# Nanobody design against a bacterial AbiEii/AbiGii toxin family nucleotidyl transferase

Target sequence: MTLNYSKHKAILLQMLKDIYSDPVLAINLGFKGGTAAMLFYDLNRNSVDLDFDLLDGTKGSEVFEKLQKITANYGKVTESRIKRFNLFNVISYATGEPKIKVEVNRRNFGSRYEMKTIFGISMLVMVPEDMFAHKLMAKFVKL

Starting nanobody, numbered sequentially along the chain: EVQLVESGGGLVQAGGSLRLSCVASGIIIKNRLMAWYRQPPGNERDWVATIVKRLILYADSVKGRFTVSRDNAKNTLYLQMNSLEPEDTATYYCWDGRTDIWGQGTLVTVSS

All structures and binding outcomes described here were computed, and none was measured in an assay.

## Round 1

The binder's CDR3 edits W95→M and R98→Y came out behind the starting design in the prediction. W95 had rested against target Y93, and R98 against target A72. The variant could not be placed reliably, and the cost of losing the broad tryptophan ring could not be separated from that of losing arginine.

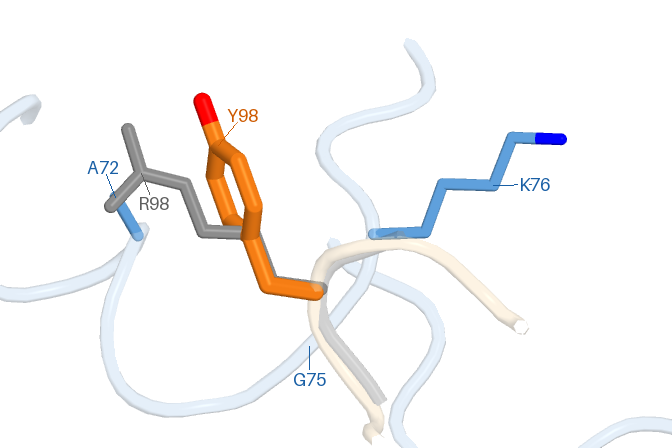
R98→Y near target A72, G75 and K76, with the old side chain gray, the new one orange and target residues blue. Here and below, any dashes link polar atoms that lie close in one sampled model; the description keeps to bonds found in a majority of the models.

## Round 2

With L57→F and Y58→R in CDR2, predicted affinity fell sharply. L57 had contacted the target helix at K7 and A10, while Y58 had no stable partner. The binding mode became uncertain, perhaps because phenylalanine was too bulky there, though the added positive charge may also have mattered.

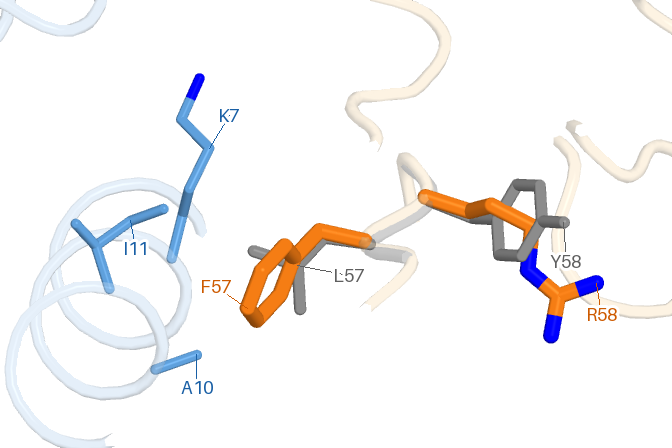
L57→F and Y58→R overlaid on the earlier pose, near target K7, A10 and I11.

## Round 3

The CDR3 pair G97→E and R98→Q underperformed badly in silico. G97 had formed a backbone-to-backbone hydrogen bond with K76 in a target strand, and R98 had lain against A72. No dependable arrangement emerged. Glycine permits close approaches and unusual backbone angles, which glutamate may have prevented.

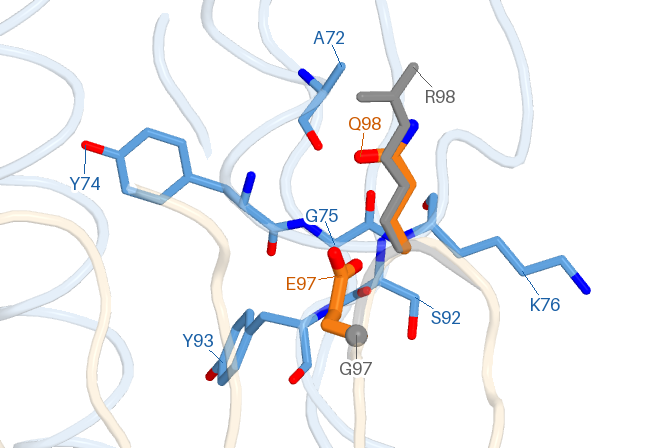
G97→E and R98→Q overlaid on the earlier pose, near target A72, Y74, K76 and Y93.

## Round 4

Combining L55→S in CDR2 with W95→K in CDR3 lowered predicted affinity steeply. L55 had covered target A10, I11 and Q14, and W95 had met Y93. Both edits put polar groups in place of hydrophobic ones, a plausible reason why the complex was no longer clearly defined.

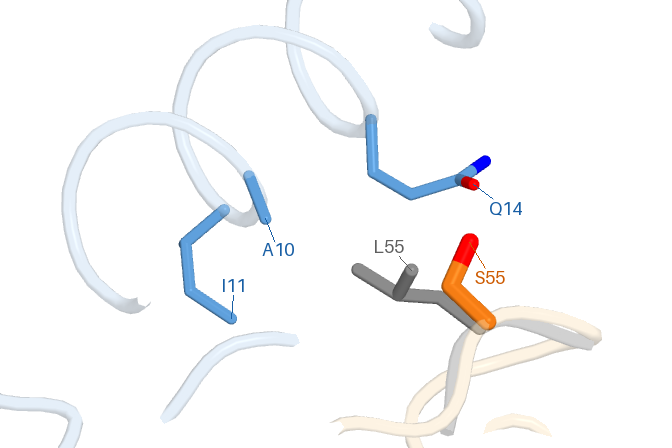
L55→S overlaid on the earlier pose, near target A10, I11 and Q14.

## Round 5

L33→V in CDR1, together with R98→K, came out far behind in the prediction. L33 had packed against target Y74 and Y93 while its backbone hydrogen-bonded to that of N73. Valine is shorter, and lysine keeps the charge of R98 without its flat guanidinium group. Either difference could explain the uncertain placement.

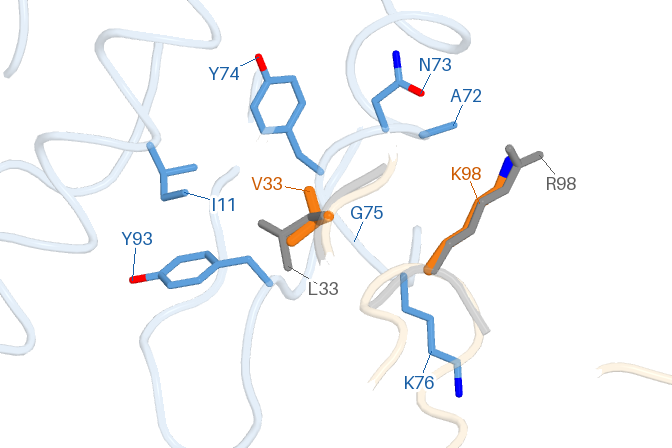
L33→V and R98→K overlaid on the earlier pose, near target A72, N73, Y74 and Y93.

## Round 6

Predicted affinity dropped heavily after the CDR2 edits V52→F and L57→D. V52 had sat against target Y74, and L57 against K7 and A10. The model found no convincing fit, possibly because the ring crowded Y74 or because aspartate brought charge to a nonpolar contact.

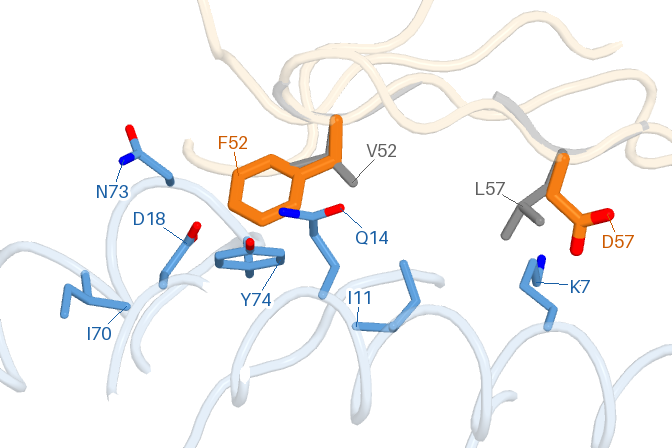
V52→F and L57→D overlaid on the earlier pose, near target K7, I11 and Y74.

## Round 7

R54→D and I56→G in CDR2 outperformed the starting design in silico and became the running best. Neither position touched the target consistently, before or after. Nearby, binder L57 gained packing on target I11, while binder K53 stopped packing on D18 but kept its salt bridge to it. The loop may have settled differently, although the contacts did not clearly explain the gain.

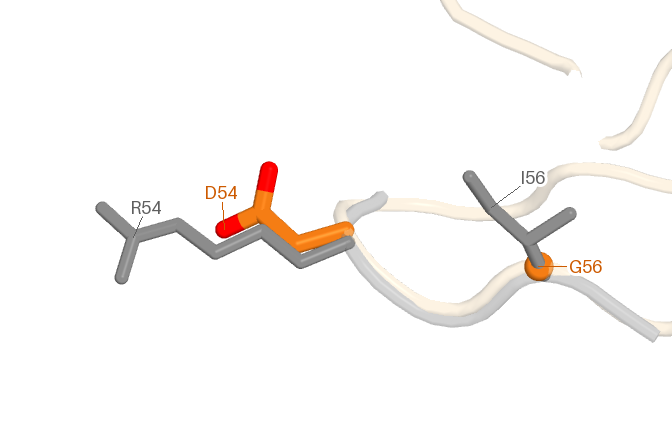
R54→D and I56→G, with no target residue close enough to be drawn.

## Round 8

L33→G alone left the design far behind the running best in the prediction. Leucine had bridged target Y74 and Y93, and without it the orientation of the binder was unresolved. Glycine can still form backbone hydrogen bonds, so the result suggested that the side chain itself mattered, through packing or by steadying CDR1.

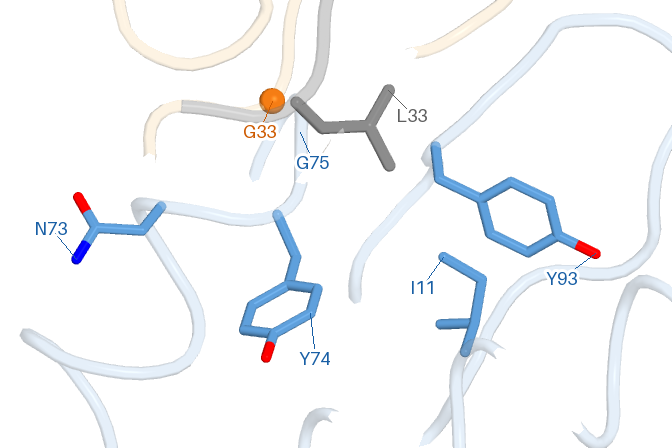
L33→G near target I11, N73, Y74 and Y93.

## Round 9

Predicted affinity rose with K53→S in CDR2, and the edit was carried forward. Lysine had formed a salt bridge with target D18, whereas serine hydrogen-bonded to both Q14 and D18 and packed against Q14. Binder L55 picked up packing on I11, also seen in the starting design, while L57 lost A10 and W95 lost Y93. A compact hydroxyl apparently suited this polar patch better than a long, charged chain.

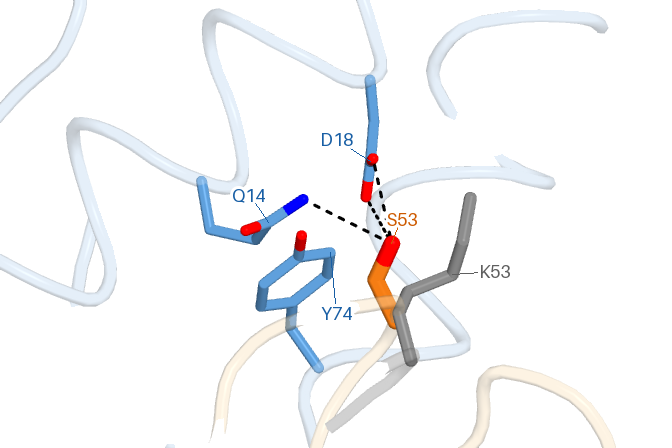
K53→S near target Q14, D18 and Y74.

## Round 10

L33→F underperformed the running best by a wide margin in silico. The leucine contacts with target Y74 and Y93 gave way to a poorly determined complex. Since both glycine and phenylalanine had fared badly, the site probably required a particular size and shape, beyond simple hydrophobicity.

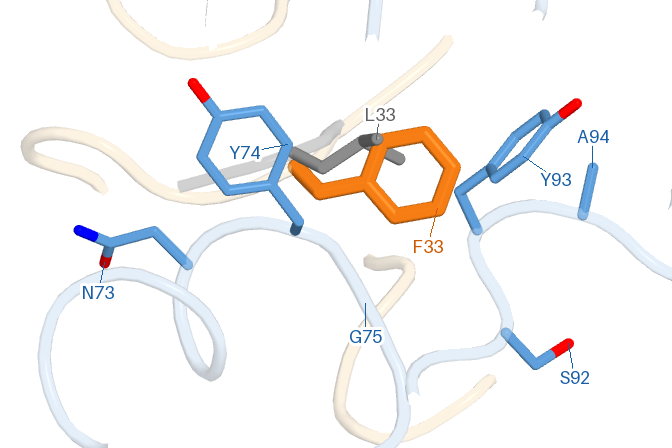
L33→F overlaid on the earlier pose, near target N73, Y74 and Y93.

## Round 11

K30→Y in CDR1 and V52→Y in CDR2 produced a large fall in predicted affinity. K30 had only grazed target N73, whereas V52 had packed against Y74. The variant had no trustworthy placement. As in round 6, an aromatic at position 52 may have been too large, but neither round tested it alone.

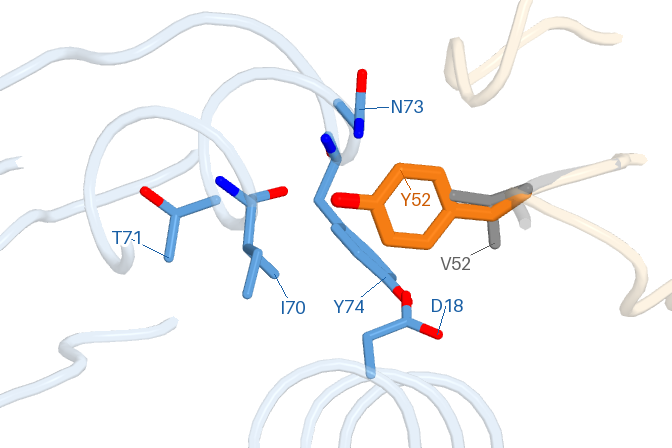
V52→Y overlaid on the earlier pose, near target D18, N73 and Y74.

## Round 12

The prediction put L55→I with R98→N far behind the running best. L55 had spanned target A10, I11 and Q14, while R98 by then hydrogen-bonded to the A72 backbone and lay against A72 and G75. Isoleucine branches closer to the backbone than leucine, and asparagine lacks the reach of arginine. Either might have left the interface undefined.

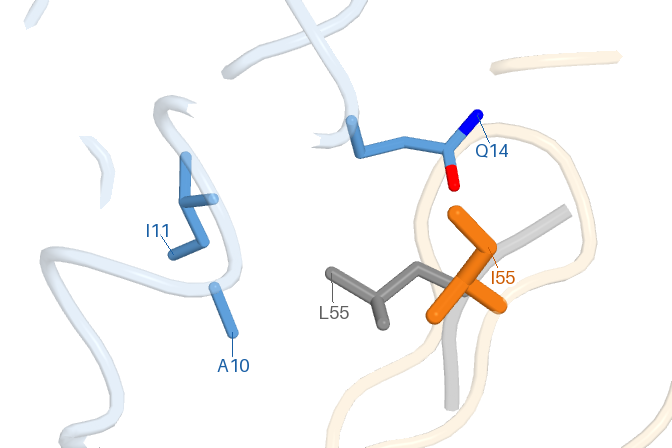
L55→I overlaid on the earlier pose, near target A10, I11 and Q14.

## Round 13

Y58→D in CDR2 and D100→E in CDR3 came out ahead in the prediction, giving a new running best. Neither original residue had a lasting target contact. E100 packed against target K76 and formed a salt bridge with it, presumably helped by its extra methylene, while D58 just brushed K7.

In the binder's framework, D60 gained a salt bridge with target K7 and W47 gained packing on L3. Binder R98 added a hydrogen bond to N73. Acidic groups seemed to complement the target lysines, though neither edit could be credited separately.

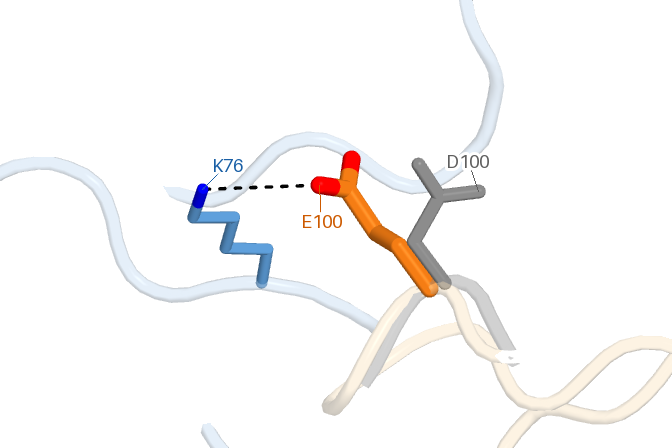
D100→E near target K76.

## Round 14

S53→H lowered predicted affinity relative to the running best. Histidine packed against target Q14 and D18 and kept the hydrogen bond to D18, but lost the one to Q14. Binder L55 also lost contact with I11. Like lysine earlier, the larger side chain may have kept CDR2 from sitting snugly on the helix.

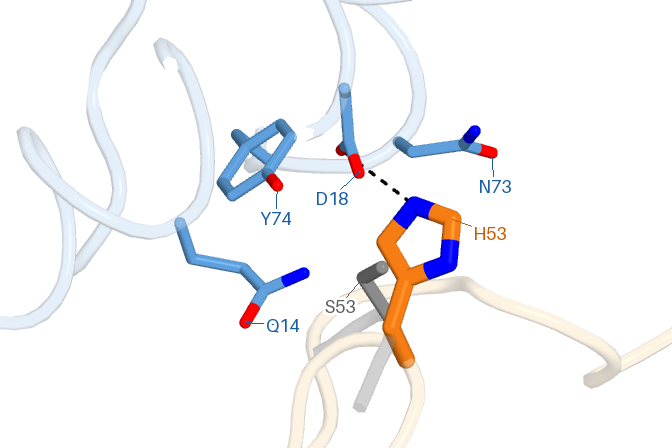
S53→H near target Q14, D18, N73 and Y74.

## Round 15

L33→M paired with G97→V underperformed severely in silico. Both original residues had made backbone hydrogen bonds, to target N73 and K76 respectively, and L33 had also contacted Y74 and Y93. The docking became unreliable. Methionine may have matched the tyrosines less well, or branched valine may have obstructed the approach to K76.

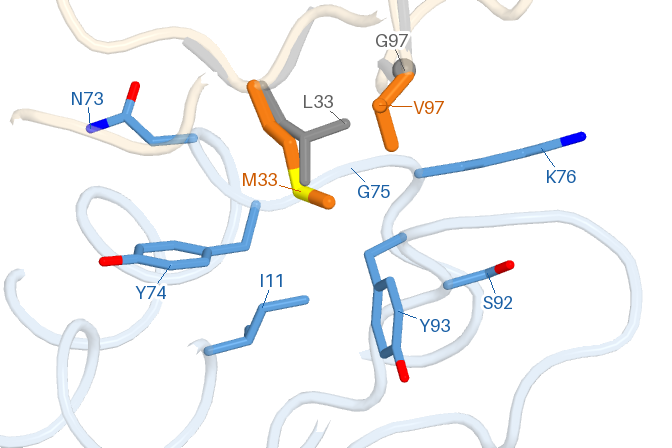
L33→M and G97→V overlaid on the earlier pose, near target N73, Y74, K76 and Y93.

## Round 16

Under L55→Y and L57→D, predicted affinity fell a long way. The leucines had together covered target A10, I11 and Q14, and no well-supported complex remained without them. A bulky ring and a carboxylate were probably poor substitutes on this largely nonpolar helix face.

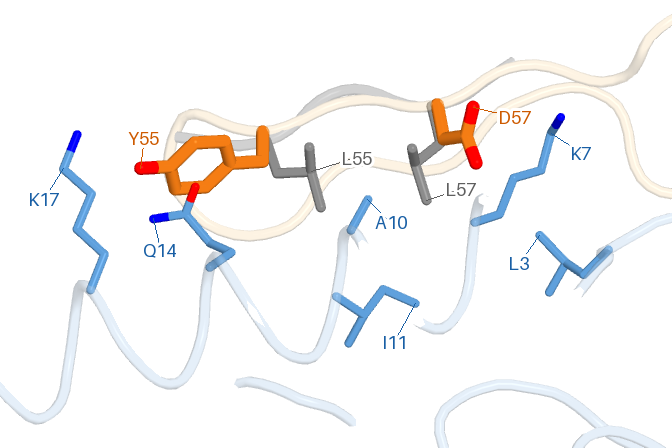
L55→Y and L57→D overlaid on the earlier pose, near target K7, A10, I11 and Q14.

## Final design

The design from round 13 was the best overall, carrying K53→S, R54→D, I56→G, Y58→D and D100→E. It far outperformed the starting design in silico, and its interface was predicted with confidence.

Final sequence: EVQLVESGGGLVQAGGSLRLSCVASGIIIKNRLMAWYRQPPGNERDWVATIVSDLGLDADSVKGRFTVSRDNAKNTLYLQMNSLEPEDTATYYCWDGRTEIWGQGTLVTVSS

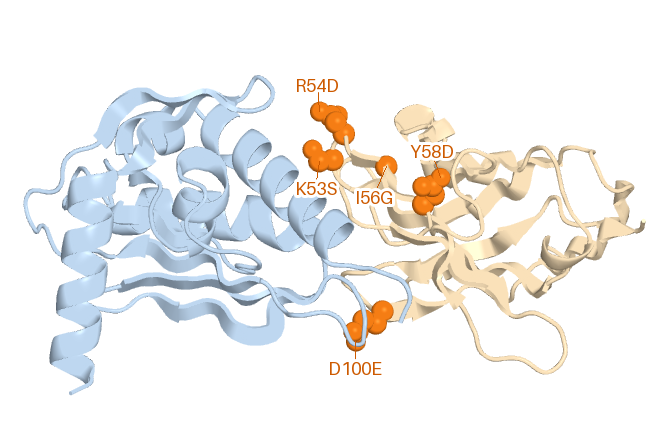
The final complex, with the target pale blue, the binder pale orange and side chains that differ from the start as orange spheres.

## What the predictions favored

The predictions favored closely fitted aliphatic side chains on the binder: L33 against target Y74 and Y93, V52 against Y74, and L55 and L57 on the helix around I11. Framework W47 covered target T2, L3 and K7. Binder L33 and G97 supplied backbone hydrogen bonds to N73 and K76, and the long R98 reached A72 and N73.

Among the polar contacts, target Q14 and D18 were best served by a small hydrogen-bonding serine at binder position 53. Target K7 and K76 paired with acidic partners, binder D60 and E100.

The predictions argued against shrinking or enlarging L33 and against long or bulky residues at 53. Replacing V52, L55, L57, W95, G97 or R98 also accompanied losses, though only in paired edits, so their individual importance remained uncertain. Gains came from refining position 53 and editing positions without steady target contacts while leaving the hydrophobic core of the interface intact.